Reshaping a nanobody against an anti-sigma factor antagonist

The target was an anti-sigma factor antagonist from the bacterium Thalassospira, possibly a single domain of the protein. Its site was a mostly helical surface with adjoining loops.

Target sequence: MALEVKIDGSVHIILMVGRLDSSSAGEAETTVKAVIDQGATRLLIDMSGLDYISSAGLRVVLVAAKNMQKSGGAMAICGMSPSVREVFEMTGFLKILKVYDRESEAKEALEG

Starting nanobody: EVQLVESGGGLVQAGGSLRLSCVASGIDLADVNIAWYRQPPGNERDWVATILGEYTLYADSVKGRFTVSRDNAKNTLYLQMNSLEPEDTATYYCWDINHKIWGQGTLVTVSS

Residues are numbered sequentially along each chain, not by an antibody scheme. All structures and binding outcomes here were predicted by a model, not measured. Each round modified the best design so far and was compared with it. Substitutions always belong to the nanobody.

Round 1 combined p.Thr50Ser + p.Ile97Trp + p.Asn98Thr. Thr50, in CDR2, hydrogen-bonded to the backbone of target Thr91. In CDR3, Ile97 lay against target Ser55 and Thr91, and Asn98 hydrogen-bonded to that serine, backbone included. The predicted effect was strongly negative. The model could not place the nanobody reliably, leaving no contacts to implicate any one substitution.

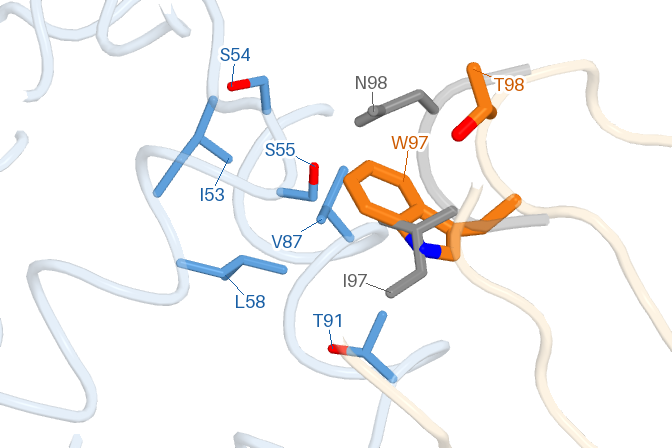
The p.Ile97Trp and p.Asn98Thr substitutions near target Ser55, Leu58 and Thr91, with old side chains gray, new ones orange and target residues blue. Each close-up shows one of several predicted models, with close polar atoms joined by dashes; the text counts only contacts that most of the models share.

Round 2 tried p.Asn98Asp alone, changing the residue that hydrogen-bonded to target Ser55. Computed binding went up, and the substitution was kept. Aspartate preserved the hydrogen bonding and also nestled against the serine, although nanobody Leu52 lost touch with target Arg59. Ser55 sits near the start of a helix, where exposed backbone NH groups probably welcome a short, negatively charged acceptor.

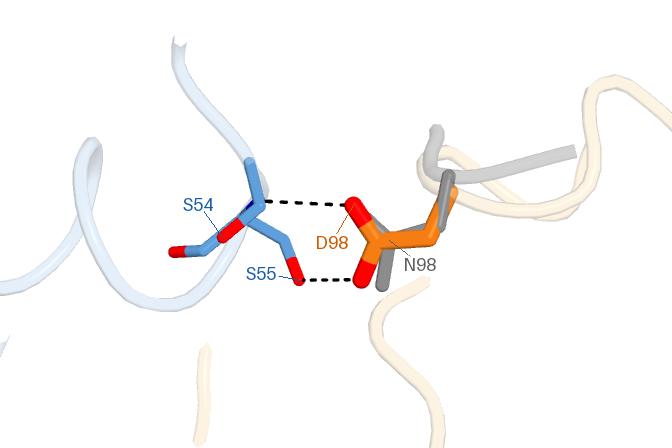
The p.Asn98Asp substitution beside target Ser54 and Ser55.

In round 3, p.Leu52Tyr replaced a CDR2 leucine resting on target Ser55, Leu58 and Phe93. The modelled interface deteriorated sharply. Tyrosine kept those neighbors, reached Arg59 and hydrogen-bonded to the Ser55 backbone, but nanobody Ile97 lost Ser55 and nanobody Tyr55 lost Arg59. The ring may have crowded the surrounding side chains.

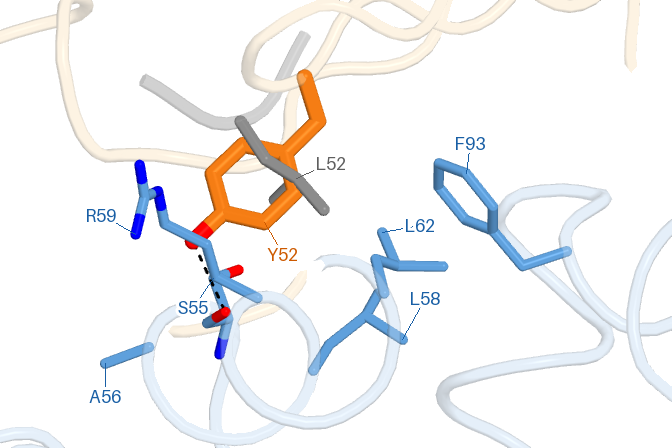
The p.Leu52Tyr substitution among target Ser55, Leu58, Arg59 and Phe93.

Round 4 turned to CDR1 with p.Asn33Gln, lengthening an asparagine that hydrogen-bonded to target Ser55. This was predicted to be tolerated, but brought no gain and was not kept. Glutamine touched the serine without the hydrogen bond, suggesting that this bond was dispensable.

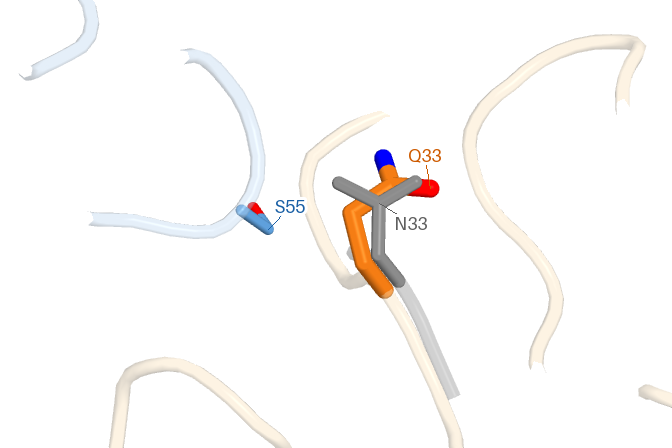
The p.Asn33Gln substitution next to target Ser55.

Round 5 tested p.Ile97Tyr, where isoleucine contacted target Ser55 and Thr91. Computed binding fell steeply. Tyrosine additionally reached target Leu58 and Val87 and hydrogen-bonded to the backbone of Ser54 and Ser55, while framework Trp47 lost its hydrogen bond to the target's Thr91 backbone. Accommodating the ring probably disturbed that neighboring patch, so extra contacts did not pay.

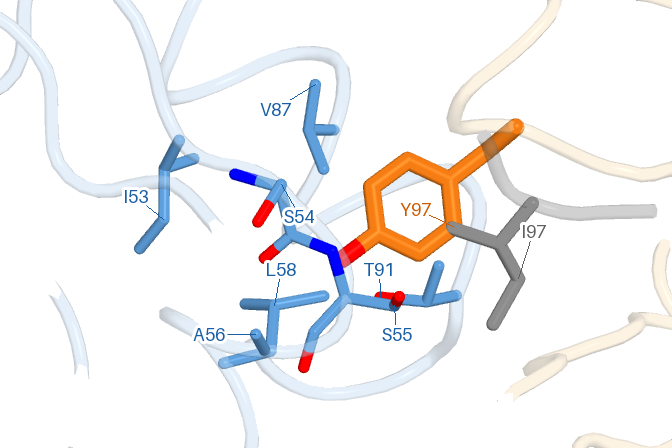
The p.Ile97Tyr substitution amid target Ser54, Ser55, Leu58, Val87 and Thr91.

In round 6, p.Asp98Gln replaced the aspartate bonded to target Ser55. The variant underperformed badly in silico. Glutamine made no lasting contact with the target, and nanobody Ile97 slipped off Ser55. Since neutral asparagine had formed the hydrogen bonds, the added length was a likelier cause than lost charge alone.

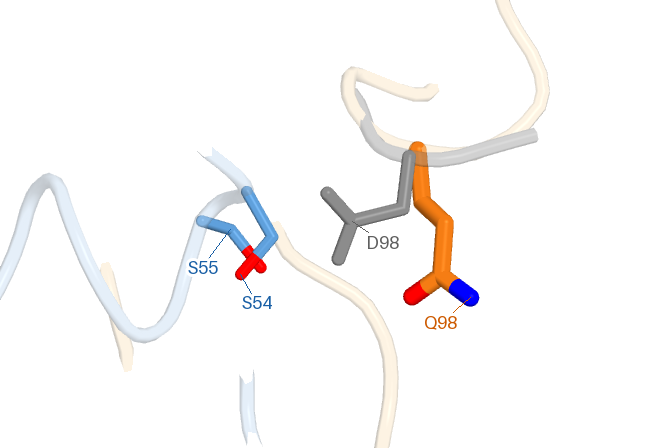
The p.Asp98Gln substitution near target Ser54 and Ser55.

Round 7 made p.Ile97Val, trimming the side chain that lay on target Ser55 and Thr91. The predicted effect was neutral, and isoleucine stayed. Valine touched the same residues, so a compact branched side chain seemed sufficient.

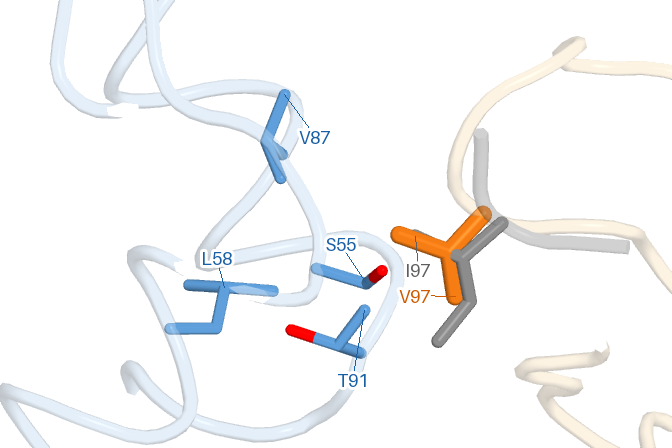
The p.Ile97Val substitution with target Ser55, Leu58, Val87 and Thr91.

Round 8 introduced p.Asp98Tyr at the hydrogen-bonding partner of target Ser55. It was predicted to be severely damaging. The ring only grazed target Tyr52, Ser54 and Ser55, presumably too large to take up aspartate's geometry. A new salt bridge from nanobody Lys100 to target Glu86 did not compensate.

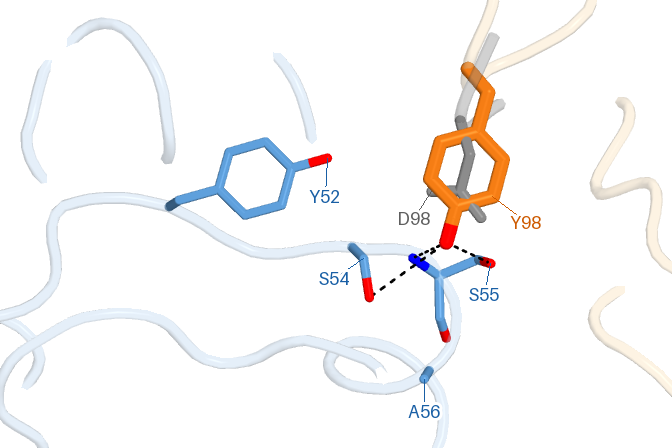
The p.Asp98Tyr substitution near target Tyr52, Ser54 and Ser55.

Round 9 brought together p.Thr50Asn + p.Leu52Glu + p.Asp98Ser. On the target, Thr50 had bonded to Thr91, Leu52 had touched Ser55, Leu58 and Phe93, and Asp98 had bonded to Ser55. Computed binding dropped a long way, and no dependable binding arrangement emerged. Putting a charge against a greasy patch could have contributed, but the substitutions could not be separated.

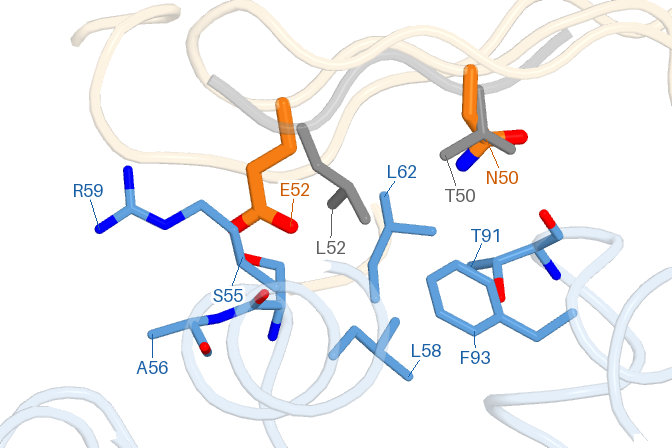
The p.Leu52Glu and p.Thr50Asn substitutions, overlaid on the earlier design's pose, near target Leu58, Thr91 and Phe93.

Round 10 reworked CDR2 with p.Leu52Val + p.Tyr55Leu + p.Leu57Tyr. Leu52 contacted target Ser55, Leu58 and Phe93; Tyr55 covered target Arg59, Leu62, Val63 and Lys66; and Leu57 met target Phe93 and Ile96. The modelled interface improved, and all three were carried forward. Val52 now touched target Arg59, Leu62 and Phe93, Leu55 only Leu62, and Tyr57 added Leu62 to its predecessor's partners. Nanobody Thr50 also gained target Phe93, while Trp47 lost target Lys95. Together, the substitutions may have fitted the hydrophobic surface around Leu62 and Phe93 more snugly.

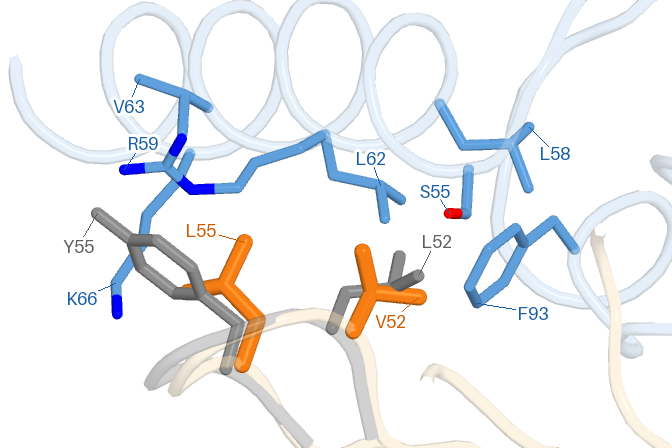
The p.Leu52Val and p.Tyr55Leu substitutions facing target Arg59, Leu62, Val63, Lys66 and Phe93.

Round 11 tried p.Thr50Asn + p.Glu54Lys + p.Tyr57Asp. Thr50 contacted target Thr91 and Phe93, Glu54 formed a salt bridge with target Arg59, and Tyr57 covered target Leu62, Phe93 and Ile96. The predicted effect was heavily negative, with no trustworthy placement of the nanobody. Lysine facing arginine and aspartate facing hydrophobic residues were both plausible liabilities, though neither was isolated.

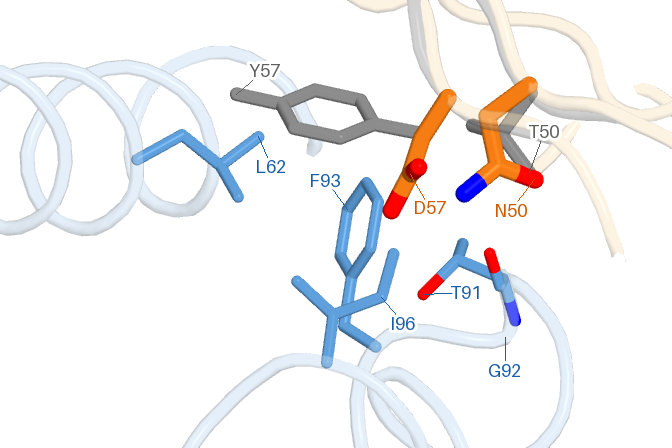
The p.Thr50Asn and p.Tyr57Asp substitutions, superimposed on the earlier design's pose, near target Leu62, Thr91, Phe93 and Ile96.

Round 12 repeated p.Asp98Tyr alongside the revised CDR2, with the aspartate still bonded to target Ser55. The variant fell far short in silico. Tyrosine leaned on target Ser54 without hydrogen bonding, again suggesting a poor fit for a ring.

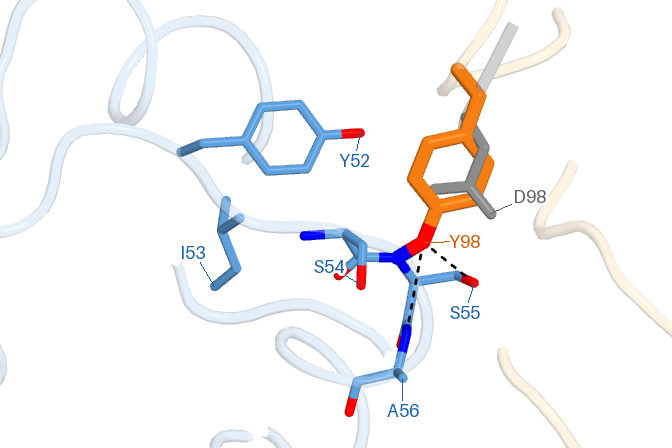
The p.Asp98Tyr substitution beside target Tyr52, Ser54 and Ser55.

Round 13 combined p.Ala35Gly + p.Val52Pro + p.Glu54Asp. Ala35, in CDR1, brushed target Met90 and Thr91, Val52 sat against target Arg59, Leu62 and Phe93, and Glu54 paired with that arginine. The modelled interface deteriorated greatly, and the nanobody's position became uncertain. Glycine and proline can both disturb backbone shape, but no contacts were available to test that explanation.

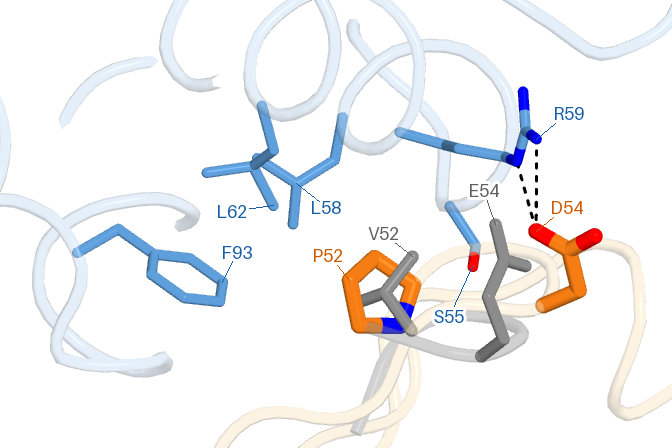
The p.Val52Pro and p.Glu54Asp substitutions near target Arg59, Leu62 and Phe93.

In round 14, p.Asn33Tyr replaced the CDR1 asparagine bonded to target Ser55. Computed binding went down sharply. Tyrosine touched the serine without a hydrogen bond, just as the tolerated glutamine had, so the contacts did not explain the difference. Bulk was one possible cause.

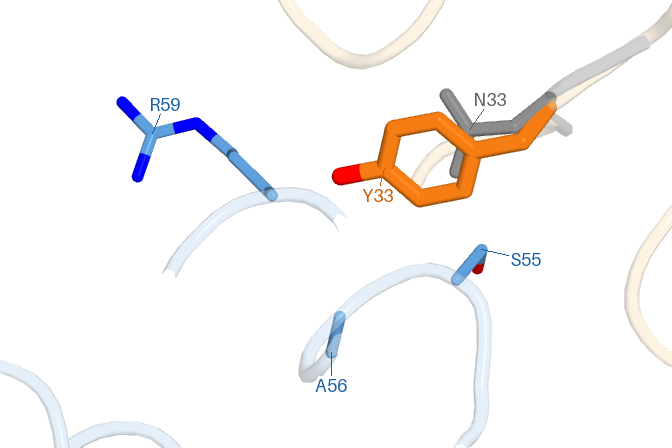
The p.Asn33Tyr substitution near target Ser55, Ala56 and Arg59.

Round 15 tested p.Tyr57Arg + p.Ile97Thr + p.Asp98Ser. Tyr57 lay on target Leu62, Phe93 and Ile96, Ile97 on target Ser55, Leu58 and Thr91, and Asp98 bonded to Ser55. The set was predicted to be highly damaging. The nanobody shifted: Arg57 left target Leu62 and bonded to the Gly92 backbone, Thr97 moved to target Met90, and Ser98 bonded to target Tyr52. Nanobody Asn33 also lost its bond to Ser55. The new interactions apparently could not replace the hold on that serine.

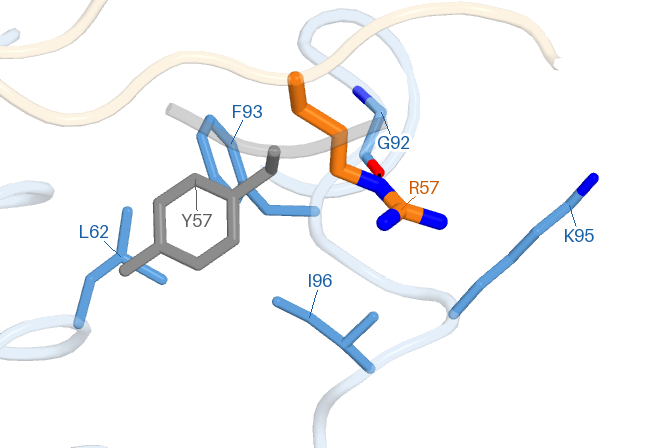
The p.Tyr57Arg substitution among target Leu62, Gly92, Phe93 and Ile96.

Round 16 made p.Tyr57Phe, removing the hydroxyl from the ring on target Leu62, Phe93 and Ile96. Computed binding held about level, and tyrosine was retained. Phenylalanine kept the same partners, implying that the hydroxyl contributed little.

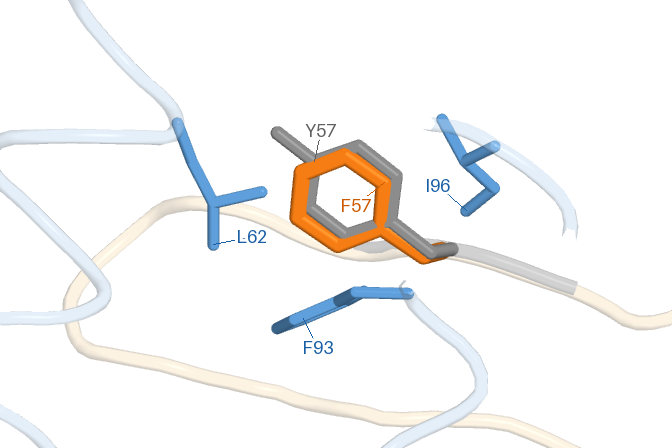
The p.Tyr57Phe substitution against target Leu62, Phe93 and Ile96.

In round 17, p.Leu55Tyr restored the original residue where leucine touched target Leu62. It was predicted to be tolerated, with no advantage, so leucine stayed. Tyrosine contacted target Arg59, Val63 and Lys66 instead. This suggested that round 10's gain came mainly from the substitutions at nanobody positions 52, 57 or both.

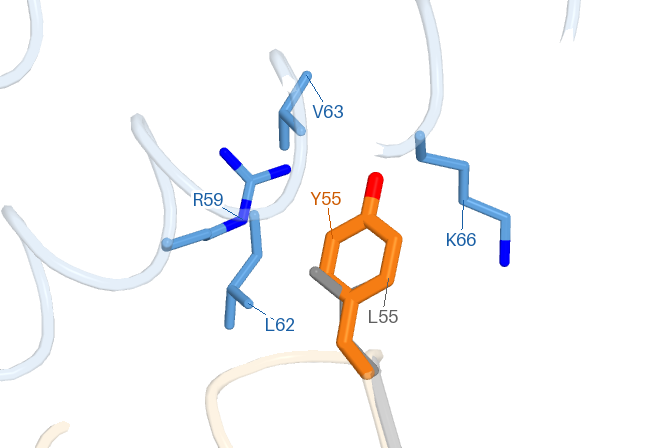
The p.Leu55Tyr substitution with target Arg59, Leu62, Val63 and Lys66.

Round 18 introduced p.Gly53Asp at a CDR2 glycine with no stable target contact. The variant outperformed the best design so far in silico and replaced it. Aspartate formed a salt bridge with target Arg59, joining nanobody Glu54. The likely benefit was extra charge complementarity without giving up an existing contact.

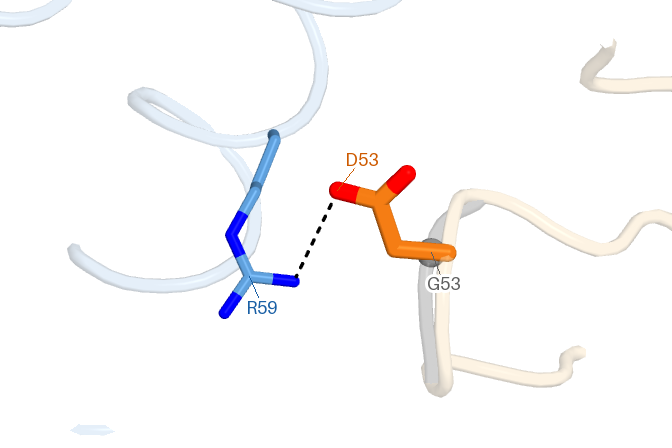
The p.Gly53Asp substitution next to target Arg59.

Round 19 combined p.Val52Ile + p.Asp53Leu + p.Asp98His. Val52 touched target Arg59, Leu62 and Phe93, Asp53 paired with Arg59, and Asp98 bonded to target Ser55. The predicted effect was strongly negative. Ile52 traded target Leu62 for Ser55 and Leu58, Leu53 touched Arg59 without a salt bridge, and His98 only skimmed target Tyr52. Losing the polar interactions of the aspartates probably mattered, though their shares were unresolved.

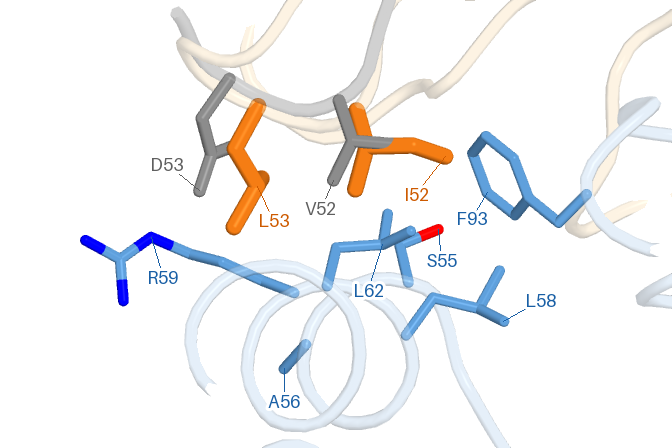
The p.Val52Ile and p.Asp53Leu substitutions near target Ser55, Leu58, Arg59, Leu62 and Phe93.

The best design overall came from round 18 and carried p.Leu52Val + p.Gly53Asp + p.Tyr55Leu + p.Leu57Tyr + p.Asn98Asp. It far outperformed the starting nanobody in silico, with a confidently modelled interface.

Final nanobody: EVQLVESGGGLVQAGGSLRLSCVASGIDLADVNIAWYRQPPGNERDWVATIVDELTYYADSVKGRFTVSRDNAKNTLYLQMNSLEPEDTATYYCWDIDHKIWGQGTLVTVSS

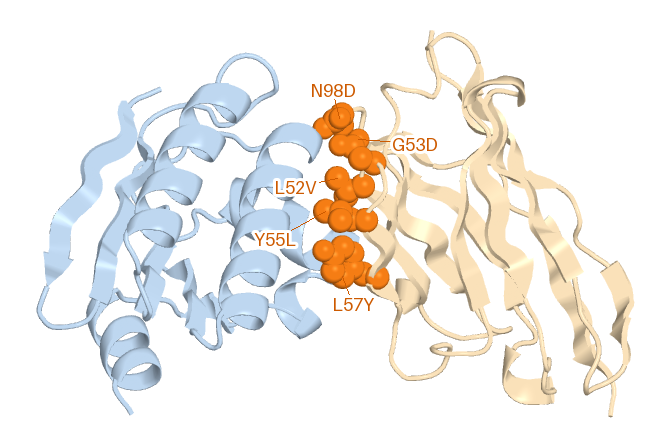
The final complex, with the target pale blue, the nanobody pale orange and side chains that differ from the start as orange spheres.

For this target, the predictions favored a short hydrogen-bond acceptor facing Ser55, best supplied by aspartate at nanobody position 98, with compact isoleucine or valine at 97 and asparagine or glutamine at 33. Target Arg59 was best met by acidic residues at nanobody positions 53 and 54. The target's Leu62, Phe93 and Ile96 suited hydrophobic partners: valine at nanobody position 52 together with tyrosine or phenylalanine at 57, while 55 accepted leucine or tyrosine.

The best design also kept nanobody Tyr37 bonded to the backbone of target Met90, Trp47 and Thr50 bonded to that of Thr91, and Trp95 and Trp102 against Met90, though none was tested alone. The predictions argued against tyrosine at nanobody positions 33, 52, 97 and 98, and against lengthening 98 even to glutamine. Less certainly, since these appeared only in combinations, they disfavored replacing Thr50, putting charges on the hydrophobic patch or removing the acids facing target Arg59.